# A nanobody against a PilZ domain-containing protein

An arginine with methionines for neighbours marks this site on a PilZ domain-containing protein from Pontibacterium, placing a positive charge beside a nonpolar, largely helical surface. The binder is a nanobody (VHH), numbered sequentially along its chain. Every structure and every statement about binding here comes from computation, not experiment.

Target: MSSLQVYIRHPEEIPIELEQLSRPLPTSHSTQGLGLICHSHNMIIEGSAVELRVPFVEPSITVSGIVNWCRNTGPGFELGIDFDNPDATMRMRMLEQLCQIHQYRLDMREEQGRTLSPDDAAMEWIQRYAALFPNDGV

Starting nanobody: QVQLVESGGGLVQSGDSLRLSCTASGRTIFLFFMGWYRQAPGKRRELVADISFGGSTNYADSVKGRFTISRDNTKDTVYLQMNSLKPEDTAVYYCNAIDLLDGTQYWGKGTQVTVSS

The two are predicted to dock like this:
């Protein structure tokens, strides 16, 4: 039976930093887990452990993951990142929901001329979109 | 000034069910990322289940299909329904909340769950 890897795509408008770790994380994990797709300027070898940060989004959260695949896109690379424990997956999900709220706030300002406070943007995004946010398959 | 109070722990037999509750006071949980952790003696605290602001859930592999996390924002309460309990589930269970807006993390004092064979 084939399994589908579900991915969250990190929004390209929000910079994400990847740091290759000196110690590899364990690579035994299900391909059915919730993963992250993001871009990097540099190639990162498949199987490498990475630490993720999004410096322009508060609160600051760091997440550790494992590069499952890396594809050359010409101007850079696209990475598929897997997470092999529930805590890492939880942190990634929280980080990416914060990124979605941040992007929503920017979009409301740019598209509708609405300046939302962080609280109002979070409340609106949660009420309108949070239920659509990907979770891992069971 | 958020306090998390767990309840519902106890001593049960293998195969039994328990329902844990975690009630927040001081603030509503609407903007909290909520979770349950557990710690057995001599082991690290591990995430068991979490539930996001919008209700999406995630589970440790060891409890998938047996445990269900849910939230009731009107009661400021998060639940962990634990079915088909095993001796390996014996631990202190802690409620965790993370505030979306400032990242502050809150922990309950924990509730003991003991599963005898």
């Amino acid at each position: 039976m084939s399994s589908l890897q579900v991915y969250i795509r990190h929004p390209e408008e929000i910079p994400i930093e990847l740091e290759q770790l000196s110690r590899p994380l364990p690579t035994s994990h299900s391909t059915q887990g919730l993963g992250l797709i993001c871009h990097s300027h540099n190639m990162i070898i498949e199987g490498s452990a990475v630490e993720l940060r999004v410096p322009f989004v508060e609160p600051s959260i760091t997440v550790s993951g494992i590069v499952n695949w890396c594809r050359n896109t010409g101007p850079g690379f696209e990475l598929g990142i897997d997470f092999d424990n529930p805590d890492a997956t939880m942190r990634m999900r929280m980080l990416e929901q914060l990124c979605q709220i941040h992007q929503y706030r920017l979009d409301m300002r740019e598209e509708q001329g609405r300046t939302l406070s962080p609280d109002d943007a979070a409340m609106e995004w949660i009420q309108r979109y949070a239920a659509l946010f990907p979770n891992d398959g069971v | 000034q958020v306090q998390l109070v767990e309840s519902g722990g106890g001593l049960v037999q293998s195969g039994d069910s328990l329902r844990l509750s975690c009630t927040a006071s001081g603030r509503t949980i609407f903007l909290f990322f909520m979770g349950w952790y557990r710690q057995a003696p001599g082991k690290r605290r591990e995430l068991v289940a979490d539930i996001s602001f919008g209700g999406s859930t995630n589970y440790a592999d060891s409890v998938k299909g047996r445990f269900t996390i849910s939230r009731d924002n009107t009661k400021d309460t998060v639940y962990l329904q634990m079915n088909s309990l095993k001796p390996e589930d014996t631990a202190v269970y802690y409620c965790n909340a993370i505030d979306l807006l400032d990242g502050t993390q809150y922990w309950g004092k924990g509730t003991q769950v003991t599963v005898s064979s």

At the start, the binder's Asp50 forms a salt bridge with the target's Arg93, and its Ser56 hydrogen-bonds to the same residue. Each mutant is made from the running best and compared with it.

## The surface around Arg93

The first mutant combines Phe33Trp in CDR1 with Leu101Ile in CDR3, and predicted affinity rises. The tryptophan keeps phenylalanine's contacts with the target's Met90, Arg93 and Met94 and also reaches Gln97. Binder residue 101 stays against the target's Asp119, while binder Leu31 gains contact with Met123. A broader ring plausibly covers the methionines better, but neither edit can be credited alone. Both are carried forward.

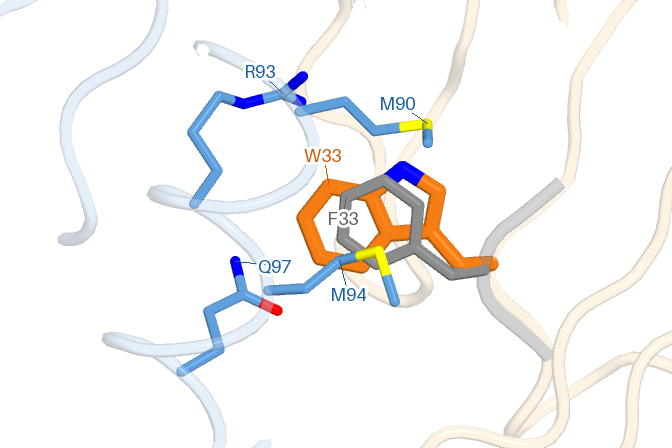
Phe33Trp beside target Met90, Arg93, Met94 and Gln97, with the old side chain gray, the new one orange and target residues blue. In every panel, a dashed line is a polar contact in that particular model; the description keeps to bonds found in a majority of the models.

With Asn58Asp in CDR2, predicted affinity falls sharply. Asn58 lies against the target's Asp136, whereas the mutant cannot be placed reliably on the target. Repulsion between the two carboxylates is a likely cause.

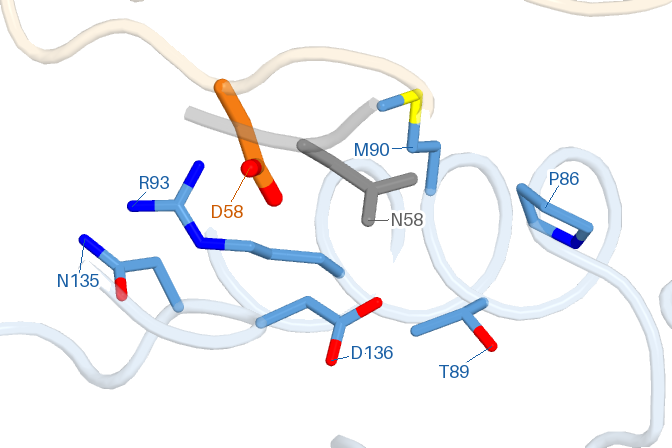
Asn58Asp near target Pro86, Arg93, Asn135 and Asp136.

## CDR1 and CDR2 contacts

Phe30Tyr together with Thr57Asp is expected to give a much weaker binder. Phe30 rests on the target's Met123 and Ile126, and Thr57 only grazes Arg93 and the loop from Asn135 to Gly137. The mutant's binding mode is uncertain. A new negative charge near Asp136 could be unfavorable, but this pair does not separate the edits.

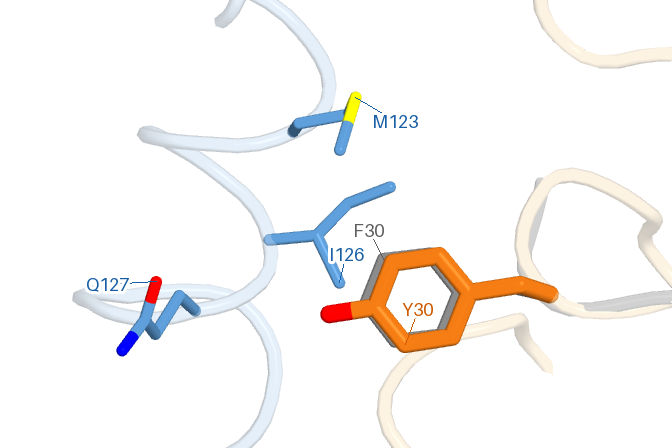
Phe30Tyr near target Met123, Ile126 and Gln127.

Ser52Trp in CDR2 brings a large fall in predicted affinity. The serine makes only light contact with the target's Arg93 and Gln97, and no dependable complex emerges with tryptophan. There may be too little room for so large a ring.

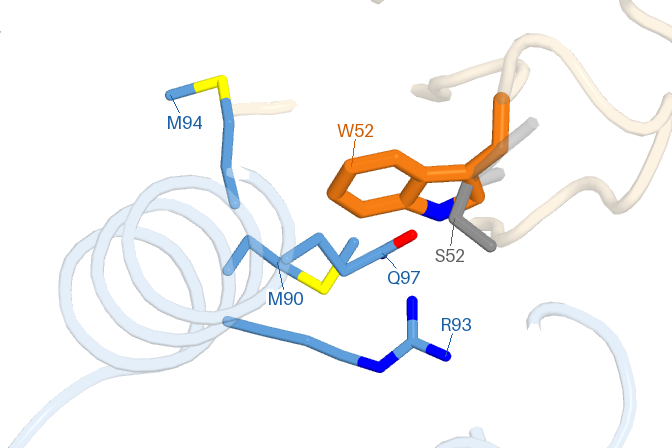
Ser52Trp near target Met90, Arg93, Met94 and Gln97.

For Thr57Ser, predicted affinity falls steeply. The model no longer settles on a clear pose, which threonine's faint target contacts do not explain. Since serine adds no charge, repulsion cannot account for both mutants altered here. Threonine's branched side chain may help shape CDR2.

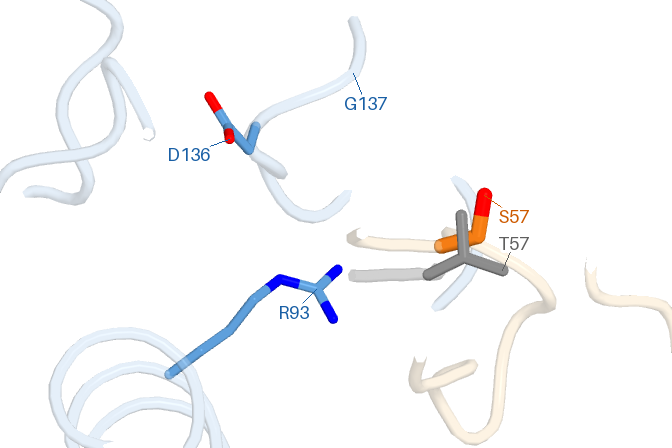
Thr57Ser near target Arg93, Asp136 and Gly137.

Phe30Tyr on its own leaves predicted affinity about level, and the running best keeps Phe30. Tyrosine retains the contact with the target's Met123 but loses Ile126. Its tolerance here points to Thr57Asp as the likelier cause of the earlier pair's decline.

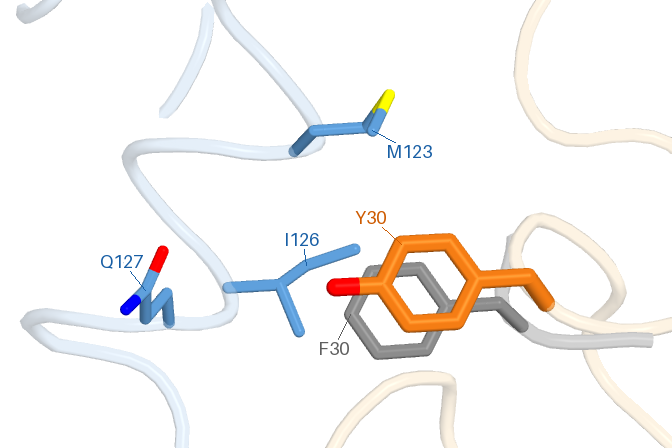
Phe30Tyr beside target Met123, Ile126 and Gln127.

The Trp33Tyr mutant is expected to be a far weaker binder. Tryptophan spans the target's Met90, Arg93, Met94 and Gln97, while tyrosine yields no trustworthy arrangement. A smaller ring with a hydroxyl probably suits the methionine surface poorly.

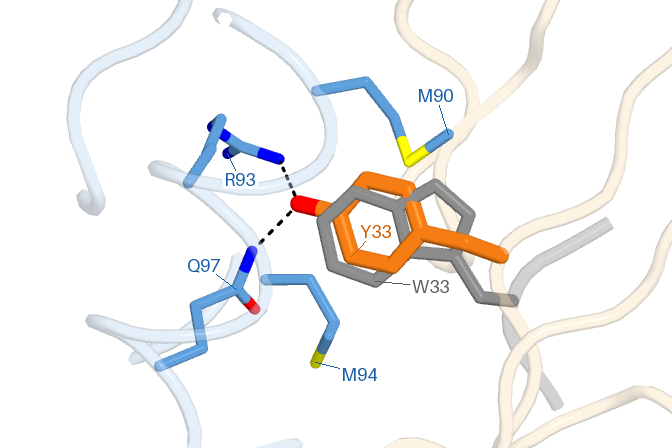
Trp33Tyr beside target Met90, Arg93, Met94 and Gln97.

## The face around Leu98, Met123 and Ile126

When Phe53Tyr in CDR2 is paired with Leu100Ile in CDR3, predicted affinity falls a long way. In the running best, Phe53 touches the target's Ile126 and Leu100 touches its Leu98; the mutant's placement is unresolved. Either the added hydroxyl or the shifted branch point could disturb these nonpolar contacts.

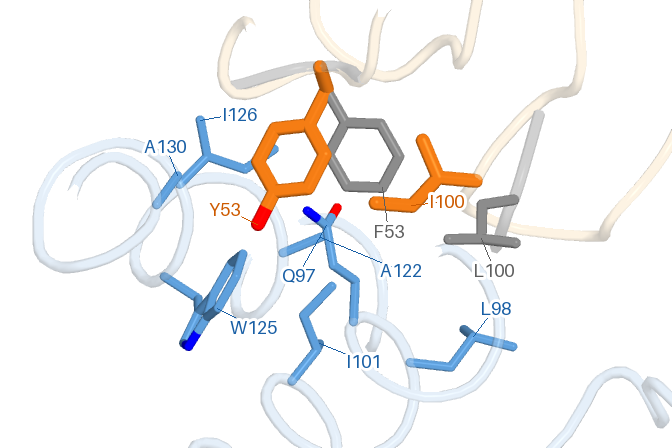
Phe53Tyr and Leu100Ile laid onto the earlier design's pose, near target Gln97, Leu98, Ile101, Trp125 and Ile126.

Phe30Leu is expected to make a stronger binder. Leucine holds the contact with the target's Met123 and gives up Ile126, while binder Leu100 gains contact with Gln97. Tyrosine also lost Ile126, without benefit, so that loss does not explain the rise. A smaller aliphatic side chain may let the loops settle better. Leu30 joins the running best.

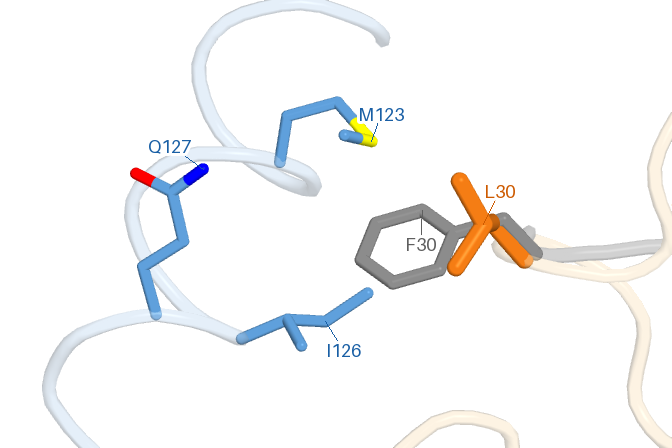
Phe30Leu beside target Met123, Ile126 and Gln127.

Next door, Leu31Phe causes predicted affinity to fall heavily. Leucine contacts the target's Asp119, Ala122 and Met123, and phenylalanine trades Asp119 for Ile126. Binder Tyr37 also gains a hydrogen bond to the target's Asp87, and binder Phe53 meets Trp125. These added contacts do not account for the decline, though the bulkier ring may shift the nanobody into a poorer fit.

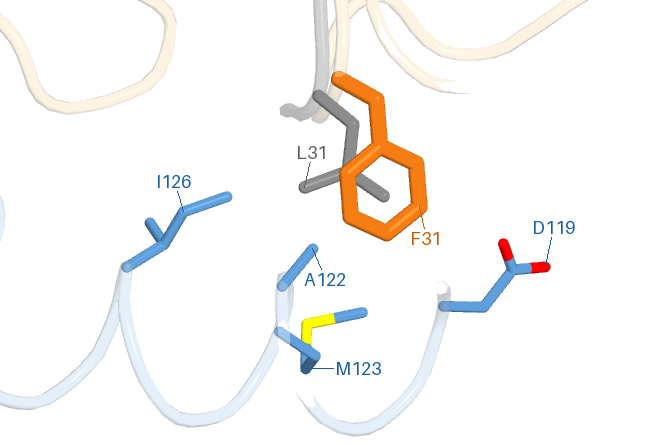
Leu31Phe beside target Asp119, Ala122, Met123 and Ile126.

Phe53Tyr alone is expected to yield a much weaker binder. Phe53 now sits against the target's Gln97, Ile101 and Ile126, but the tyrosine mutant has no well-defined pose. The hydroxyl may be crowded, or buried without a partner. This edit could be enough to explain the earlier paired result, leaving the effect of Leu100Ile unknown.

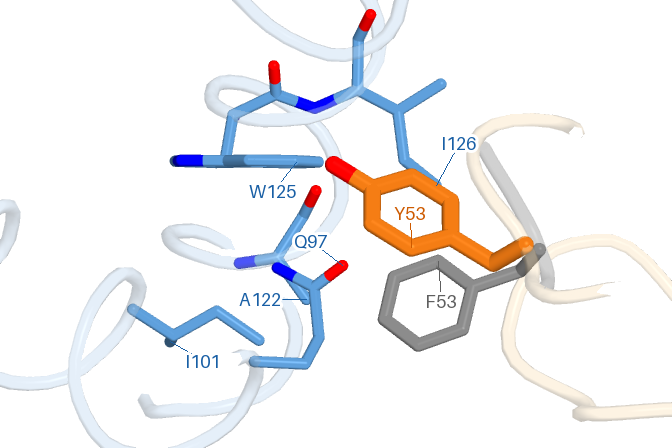
Phe53Tyr laid onto the earlier design's pose, near target Gln97, Ile101, Ala122, Trp125 and Ile126.

With Ile101Ser and Gly103Leu in the binder's CDR3, predicted affinity falls markedly. The binder's Ile101 brushes target residues including Pro59, Leu98, Pro118 and Ala122, and Gly103 skims Pro59. The mutant cannot be positioned with confidence. Lost nonpolar surface or lost glycine flexibility could each be responsible.

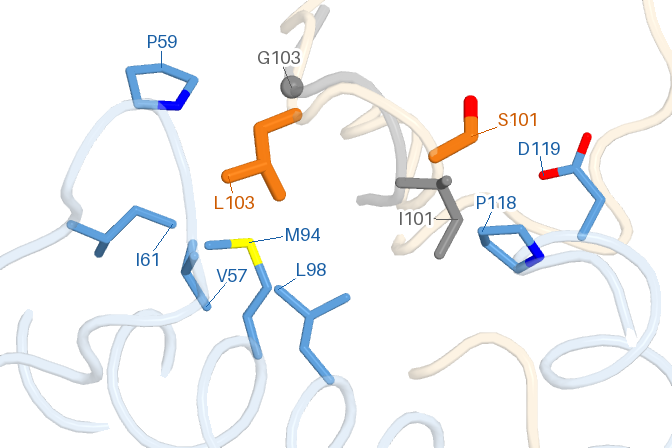
Ile101Ser and Gly103Leu near target Pro59, Ile61, Leu98, Pro118 and Asp119.

Predicted affinity rises with Phe53Leu. Leucine keeps the contact with the target's Ile126 but releases its Gln97 and Ile101, and the binder's own Ile101 gains contact with Ala122. Together with the tyrosine result, this suggests a tight spot that prefers a compact nonpolar side chain. The running best takes on Leu53.

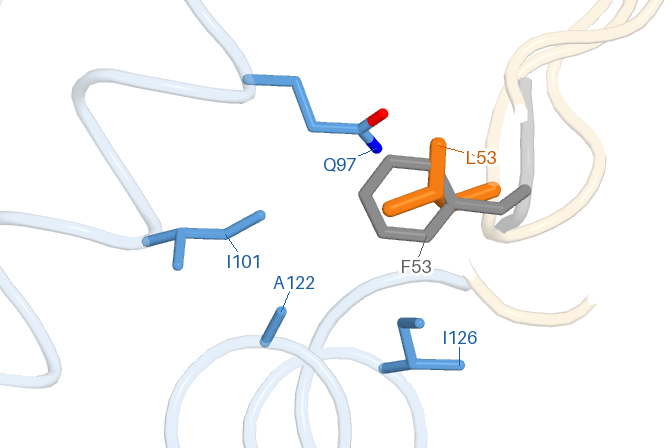
Phe53Leu beside target Gln97, Ile101, Ala122 and Ile126.

## Around binder Trp33 and target Met94

The Phe32Leu mutant is expected to be a weaker binder. Neither side chain touches the target consistently, so contacts offer no explanation. The phenylalanine may support CDR1 from within the nanobody.

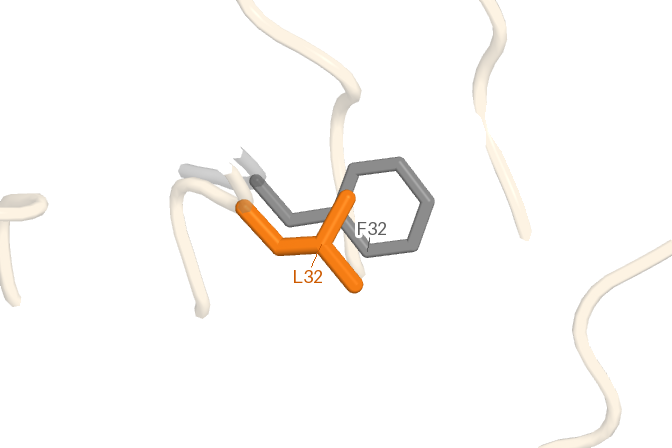
Phe32Leu, with no target residue close enough to be drawn.

Ile98Phe in CDR3 leaves predicted affinity essentially unchanged, and Ile98 stays. Both side chains lie against the target's Met94, which appears to accept either an aliphatic or an aromatic partner here.

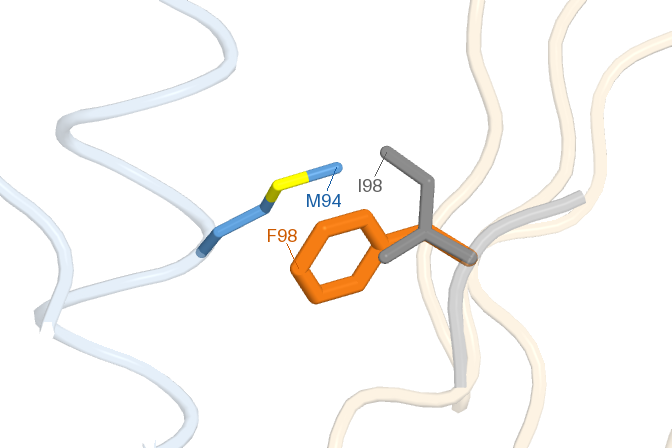
Ile98Phe beside target Met94.

## The assembled interface

The best design overall is the Phe53Leu mutant, which also carries Phe30Leu, Phe33Trp and Leu101Ile. It is expected to be a far stronger binder than the starting nanobody, and its interface is modelled with confidence.

Final nanobody: QVQLVESGGGLVQSGDSLRLSCTASGRTILLFWMGWYRQAPGKRRELVADISLGGSTNYADSVKGRFTISRDNTKDTVYLQMNSLKPEDTAVYYCNAIDLIDGTQYWGKGTQVTVSS

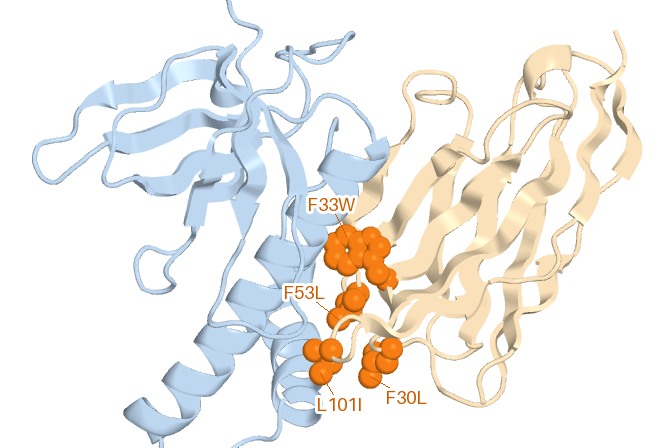
The final complex, with the target pale blue, the binder pale orange and side chains that differ from the start as orange spheres.

## What the target wants from a binder

The predictions favor nonpolar cover for the target's methionines, with polar partners for Arg93. Binder Trp33 spans Met90 through Gln97, flanked by Leu47 on Pro86 and Met90, Ile98 on Met94, and Leu100 on Met94, Gln97 and Leu98. Asp50 and Ser56 engage Arg93, although neither is varied here.

Along the target's stretch from Pro118 to Ile126, the predictions favor aliphatic side chains: leucine over phenylalanine at binder positions 30, 31 and 53, with the binder's Ile101 against Pro118 and Ala122. Nearer the target's Asn135 and Asp136, they favor keeping Thr57, whose backbone hydrogen-bonds to that loop, and neutral Asn58, which bonds to the backbone of Pro86.

The changes to avoid, by these predictions, are tyrosine at binder positions 33 or 53, a bulky ring at 52, an acid close to the target's Asp136, and serine at 101 combined with leucine at 103. Even the conservative Thr57Ser and the non-contacting Phe32Leu lower predicted affinity, so a residue with little target contact is not necessarily free to change.